# Antibody Fv variants against a DUF448 domain-containing protein

An arginine sits at the center of this site, where both chains of the starting antibody meet it. It belongs to a DUF448 domain-containing protein from Actinomycetes, of which the sequence here may be a single domain. Every structure and binding effect below is computed by a predictive model, not measured.

Target: MAGPSPHRPERTCIGCRETAPRDQLMRLVREPAPDGTAPQIRLDPRKVAPGRGAWLHPDASCLDLALRRGGLARSFRGAVRTDQLLGDLEAFEPTIQWK

Starting Fv: VH: QVQLQQSGPRLVRPSQTLSLTCAISGDSVSNGALAWSWIRQSPSRGLEWLGRTYFVGVWRNDYAVSVKSRITVNPDTSRNQFTLQLNSVTPEDTALYYCARLNFVTQSFDIWGQGTLVTVSS VL: QSALTQPASVSGSPGQSITISCTGTSSDVLDYDLISWYQQHPDKAPKVLLYEVSKRASGVSSRFSGSKSGNTASLTISGLQAEDQADYHCSSEGVDDSYVFGGGTKLTVL

Predicted structure:
């Protein structure tokens, strides 16, 4: 009887919908708004923030796919704002052309 | 309570631009869980989705291939509304026009305007 | 031709159950798990009944149920009542960032 394989935890990219090792993906989380408006989606670069997260390949095409047809609102099951996400991504991976 | 109120002319001449407005109350046109859509209905084609606008850090638009060269859907955040412009209309554009809210979480149109019958004729 | 095909009409008697089908005819439908159903009475806007195949919208009677098999979704109305006489439309996201509706089904309550 074979034992379980060594694990690299895998997650599904919300852009392309393909699975990848967790360490190859970025984590996105909701940041609650203090004024009661919809929460912002923020990058969680250390992958430690509490709560529901979503996973994204670090490339512009997966970001575009995640934004199409309300993919982030669906993944987080509610209204979300993304005004700050592009800035987070540019700061974290400045060599990628996110626009 | 969310409501969509439509306004605009009901008669348009061929080759002109059809323009309709949908005012939103009880929600924001920039709400990222939603898309603001135009759908029309005629006896020959049934319900026909025309296009939508939505905000995801930037404004995006998607349009039906059949009208893509003639259609524009614009948000207006200051008035909390969105508009339809359909250029170069013909009598085949005669239809009952609805604005509707698409809820991205459910992928369904959960709020509809009252409808505007637009006749295109000379 | 719509990418979603519905029968033009169906009929039933009060108290019976009826089923309306909605079949994708090509690869034009993005995801058959995201089919929605709408009820439309004469001179009224459509009203959402079901989303994600089988989930009922708020306030919708449990007499309305949905299912799918392969590329066909079904709306079932049990305990048919006179006020169920209406047009019924199915819908889904299309593959090119579009949205598609079925041709509609007129339900007559006999």

Heavy- and light-chain residues carry the prefixes H: and L:, while target residues, such as that arginine, R69, carry none. Numbering is sequential along each chain.

## Trial 1: H:F55K and H:V105L

H:F55 in CDR-H2 grazes D83, while H:V105 in CDR-H3 rests against A73, R77 and G78 and hydrogen-bonds through its backbone to R74. Swapping both ranks worse than the start. The model cannot place this variant reliably, and neither swap can be blamed alone.

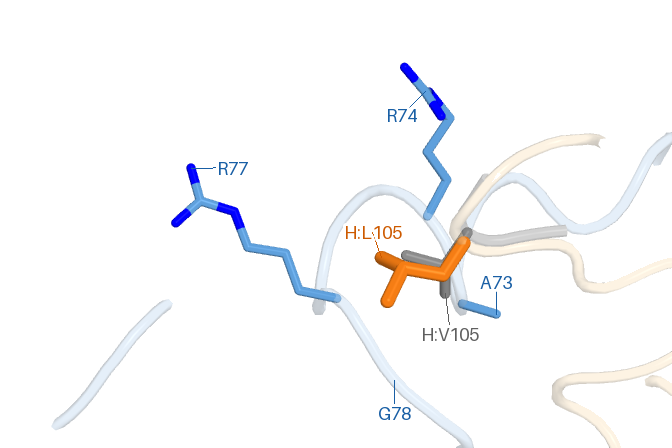
H:V105L overlaid on the earlier pose beside A73, R74, R77 and G78, with the old side chain gray, the new one orange and target residues blue. These views use one predicted model apiece and draw its polar contacts as dashes; the text counts only contacts that most of the models share.

## Trial 2: H:Q107W

Tryptophan replaces a CDR-H3 glutamine that only brushes R69. Predicted binding is sharply reduced. No dependable pose emerges, perhaps because the indole is too large for this spot.

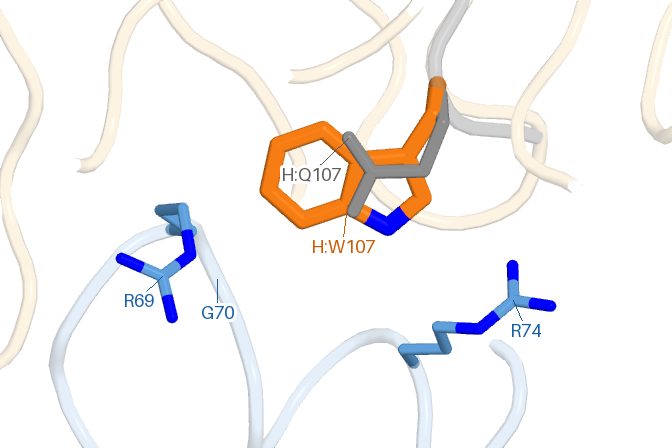
H:Q107W overlaid on the earlier pose, with R69, G70 and R74.

## Trial 3: H:Q107Y

The same glutamine beside R69 becomes tyrosine. The variant ranks far worse, and its placement is uncertain. Together, the two aromatics suggest a need for a slimmer, flexible polar side chain.

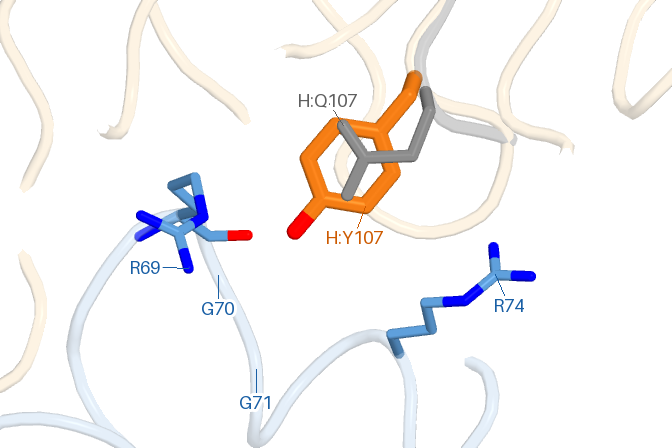
H:Q107Y overlaid on the earlier pose, with R69, G70, G71 and R74.

## Trial 4: H:R60H and H:T106V

H:R60 in CDR-H2 forms a salt bridge with D64 despite lying near the positive R68; H:T106 in CDR-H3 has no lasting target contact. By the model, the double variant is far less likely to bind. Its pose is unresolved. Short, mostly neutral histidine probably loses the bridge, though the valine may contribute too.

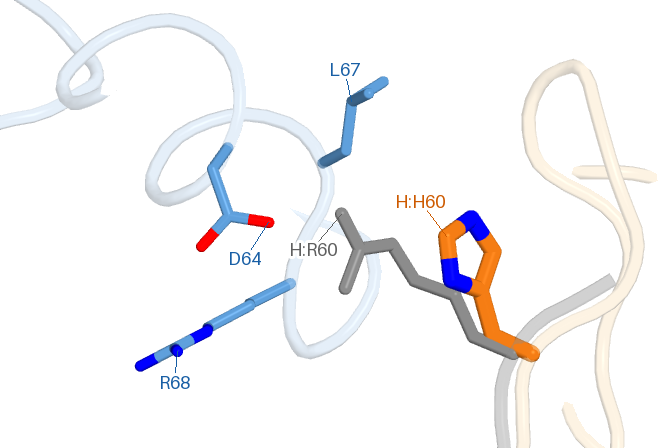
H:R60H overlaid on the earlier pose, with D64, L67 and R68.

## Trial 5: H:R60N

Here only the arginine paired with D64 changes, to asparagine. This ranks far worse than the start. There is no reliable complex to inspect, but a short neutral amide plausibly lacks both the reach and the charge to engage D64.

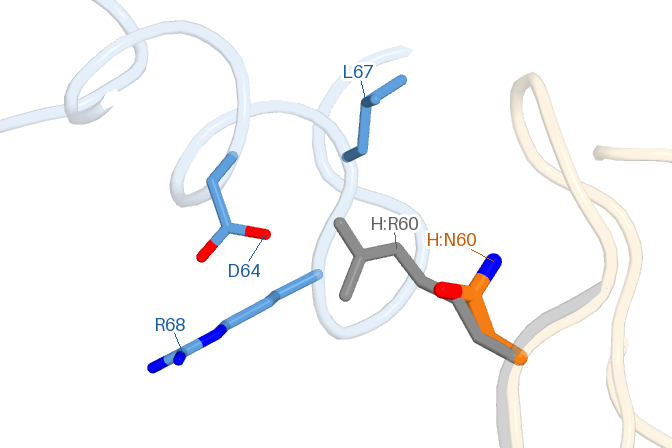
H:R60N overlaid on the earlier pose, with D64, L67 and R68.

## Trial 6: H:F104S

Serine replaces the CDR-H3 phenylalanine lying against R69 and G70. The variant is predicted to bind much more weakly, and it finds no convincing pose. Glycine leaves the target's backbone exposed, and a flat ring probably covers that surface as serine cannot.

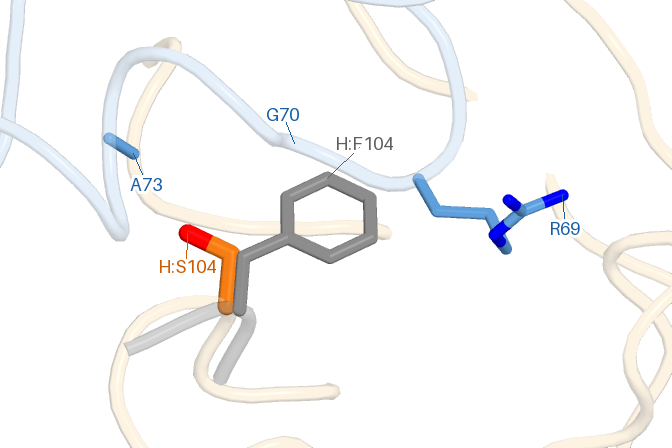
H:F104S overlaid on the earlier pose, with R69, G70 and A73.

## Trial 7: H:G32S

In CDR-H1, a glycine in faint contact with A73 and V80 becomes serine. Predicted binding is improved, making this the running best. H:S32 hydrogen-bonds to the backbone of V80, while H:V105 loses its contact with G78. Anchoring the target's loop with a small polar residue appears to outweigh that loss.

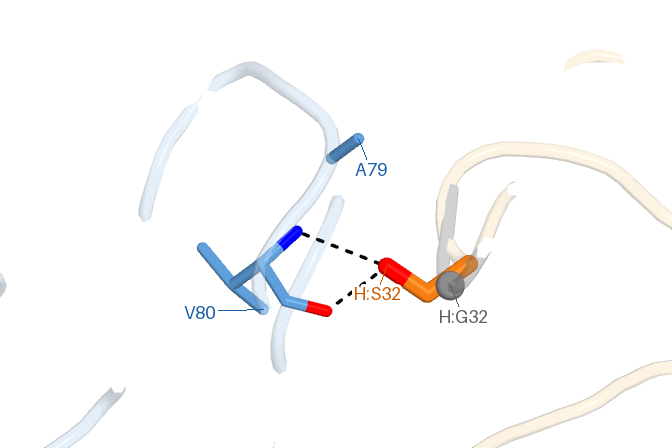
H:G32S beside A79 and V80.

## Trial 8: H:R60W

With H:S32 carried forward, tryptophan takes the place of the arginine that pairs with D64. The result ranks far worse than the running best. The model settles on no pose, suggesting that bulk cannot substitute for positive charge.

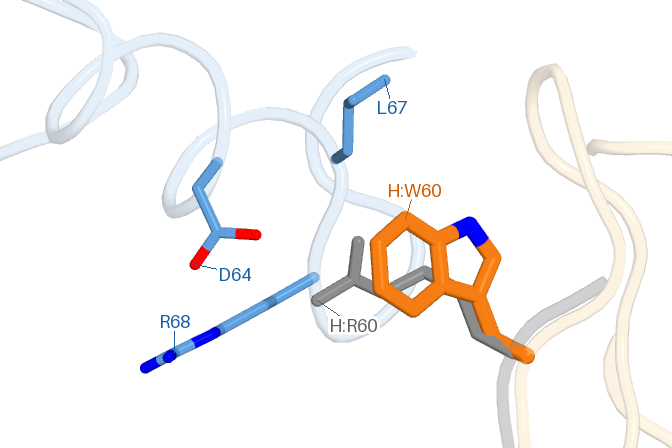
H:R60W overlaid on the earlier pose, with D64, L67 and R68.

## Trial 9: L:E93L

L:E93 in CDR-L3 lies against R69, and leucine offers similar size without the charge. Predicted binding is greatly reduced. The geometry is uncertain, but removing an acid beside an arginine likely costs electrostatic attraction.

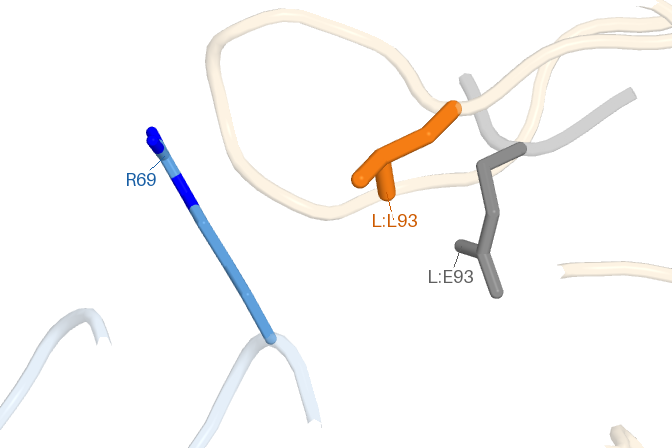
L:E93L beside R69.

## Trial 10: L:E93D

Aspartate keeps the negative charge next to R69 but shortens the side chain by one carbon. This also ranks far worse, without a trustworthy pose. Charge alone seems insufficient, so glutamate's reach probably matters too.

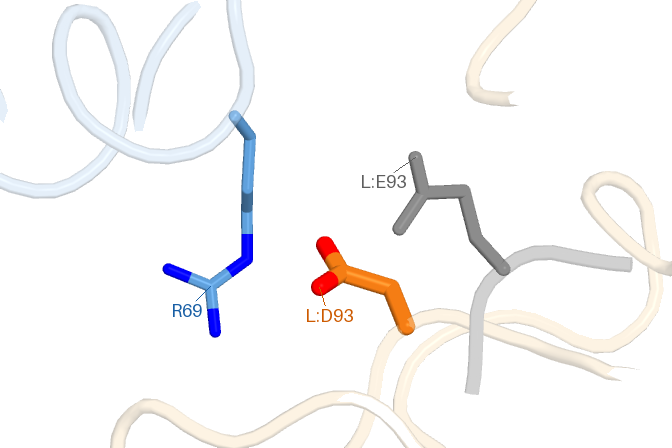
L:E93D beside R69.

## Trial 11: H:S108A

This swap removes the hydroxyl from a CDR-H3 serine that makes no consistent target contact. Predicted binding is essentially unchanged. Alanine also stays clear of the target, which may explain the indifference, and the running best keeps serine.

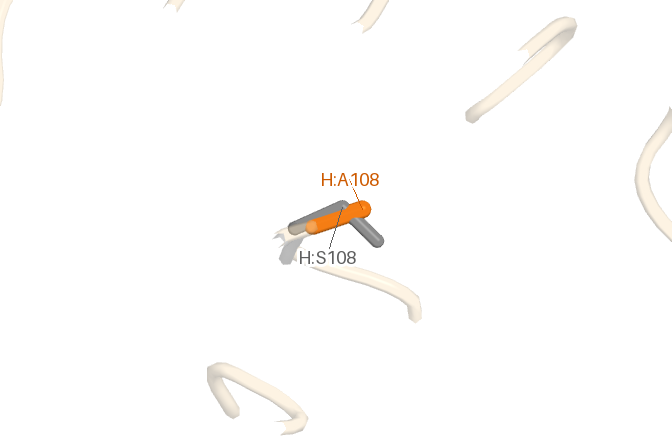
H:S108A, with no target residue near enough to draw.

## Trial 12: H:R60S and L:L30M

Serine replaces the arginine bridging to D64, and methionine replaces the CDR-L1 leucine resting on R69. The model rates the pair much less likely to bind and cannot position the antibody with confidence. A lost salt bridge would fit the other H:R60 swaps, while the methionine's own effect is unknown.

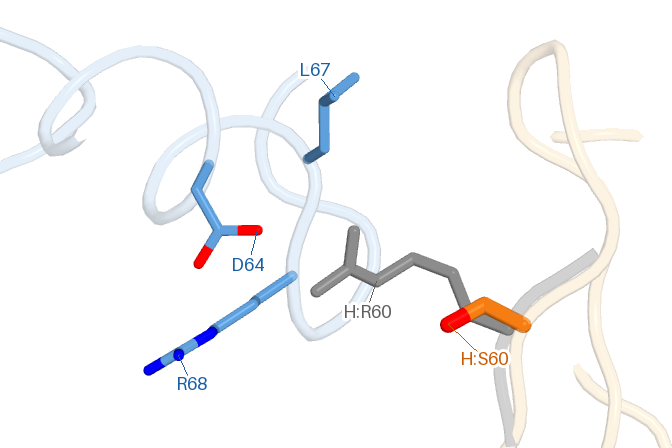
H:R60S overlaid on the earlier pose, with D64, L67 and R68.

## Trial 13: H:G57D

H:G57 in CDR-H2, whose backbone hydrogen-bonds to T82, becomes aspartate. The variant is predicted to bind much more tightly and becomes the running best. H:D57 trades that bond for contact with L67, which H:R60 now touches as well. The benefit may come from fuller packing around this leucine, since the new acid shows no salt bridge to the target.

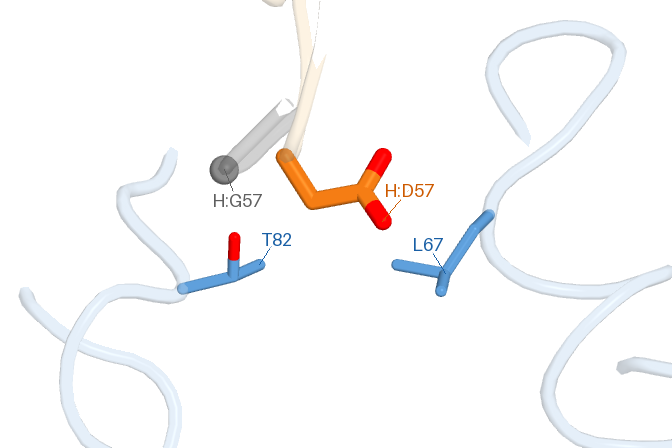
H:G57D beside L67 and T82.

## Trial 14: L:E93Y

In the running best, now carrying H:S32 and H:D57, L:E93 both touches R69 and forms a salt bridge with it. Swapping in tyrosine ranks far worse. The ring still meets R69, but the bridge is gone; elsewhere, H:D57 gains a hydrogen bond to T82 and approaches the like-charged D83. All three L:E93 swaps fit a need for an acid long enough to reach R69.

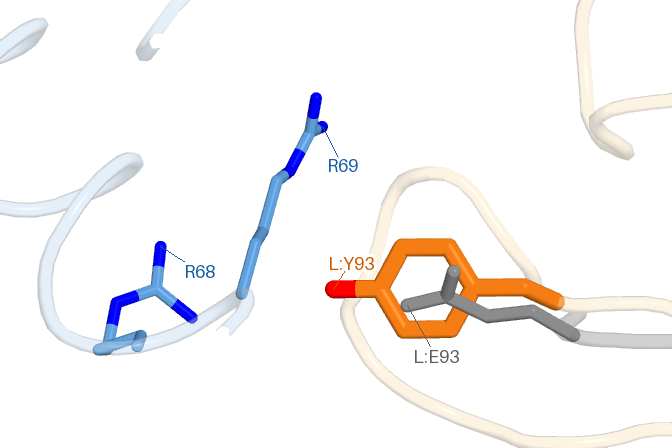
L:E93Y beside R68 and R69.

## Trial 15: H:A33Y

Tyrosine replaces the CDR-H1 alanine nestled against G78 and A79. Predicted binding is strongly reduced. Tyrosine touches the same residues, while H:R60 loses contact with L67. The larger ring may shift the heavy chain, although the contacts alone hardly explain so large a drop.

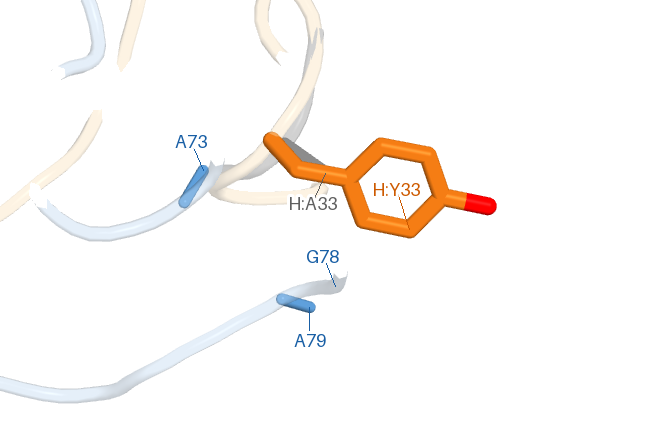
H:A33Y beside A73, G78 and A79.

## Trial 16: H:S32L and H:V105R

H:S32 bonds to the V80 backbone, and H:V105 sits against R77 with its own backbone bonded to R74. Changing them to leucine and arginine ranks far worse, leaving no credible pose. Leucine lacks serine's hydroxyl, and arginine brings positive charge toward R74 and R77, so either could be responsible.

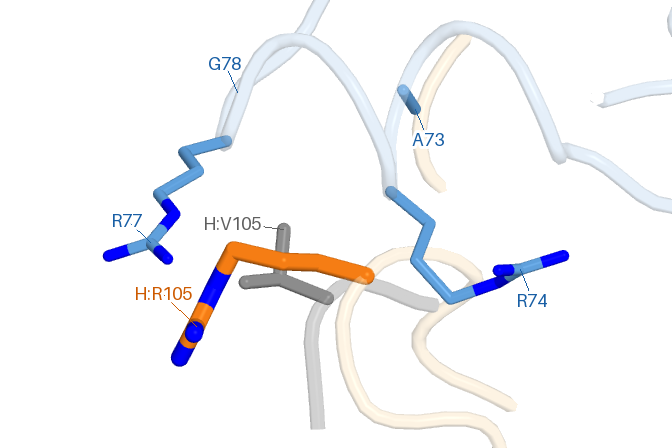
H:V105R beside A73, R74, R77 and G78.

## Trial 17: H:F55M and L:D97G

H:F55 has no persistent target contact in the running best, whereas L:D97 in CDR-L3 forms salt bridges with R68 and R69 and leans on the latter. The double swap ranks better, and both changes are kept. Neither new residue steadily touches the target, but H:R60 gains packing against R68. The contacts do not explain why giving up salt bridges is tolerated, and neither swap can be credited separately.

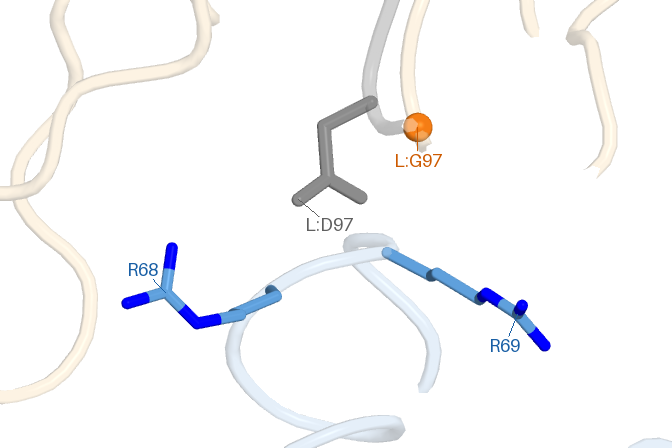
L:D97G beside R68 and R69.

## The design with H:G32S, H:F55M, H:G57D and L:D97G

The overall best carries these four swaps, ranks far better than the start and has a confidently predicted interface.

Final Fv: VH: QVQLQQSGPRLVRPSQTLSLTCAISGDSVSNSALAWSWIRQSPSRGLEWLGRTYMVDVWRNDYAVSVKSRITVNPDTSRNQFTLQLNSVTPEDTALYYCARLNFVTQSFDIWGQGTLVTVSS VL: QSALTQPASVSGSPGQSITISCTGTSSDVLDYDLISWYQQHPDKAPKVLLYEVSKRASGVSSRFSGSKSGNTASLTISGLQAEDQADYHCSSEGVDGSYVFGGGTKLTVL

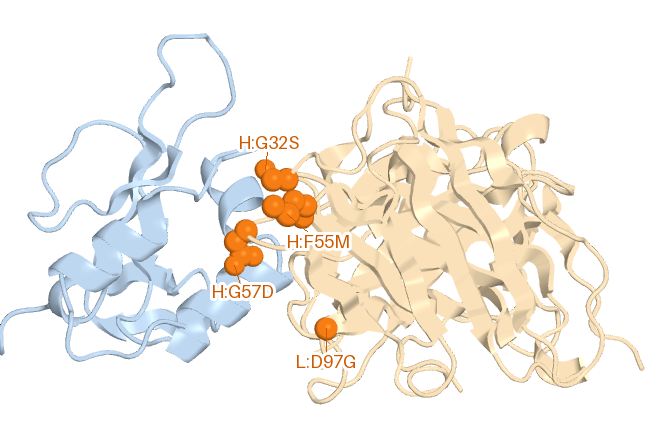
The final complex, with the target pale blue, the binder pale orange and side chains that differ from the start as orange spheres.

## What this target wants from a binder

The predictions favor a binder that surrounds R69 and its neighbors. H:F104 covers R69 and G70, L:L30 flanks R69, and H:Q107 bonds to its backbone. Next door, H:R52 and H:Y54 bond to the R68 backbone. An aromatic ring at H:104, glutamine at H:107 and glutamate at L:93 are preferred over the alternatives tried, although L:E93 is not among the final model's main contacts.

Charge appears to help where it is well placed. The model favors arginine at H:60, opposite D64. It also pairs H:D62 with R68, L:D31 with R17 and L:E52 with R74, though no trial tests these. The acid at L:97 is dispensable, at least alongside H:F55M.

Along the loop from R77 to T82, the predictions favor compact residues: serine at H:32, alanine at H:33 and, less certainly, valine at H:105. H:V56 bonds through its backbone to T82 and joins H:D57 against L67, where aspartate is strongly preferred to glycine.

The predictions argue against large aromatics at H:33 or H:107, shrinking H:F104, replacing H:R60, and shortening or neutralizing L:E93.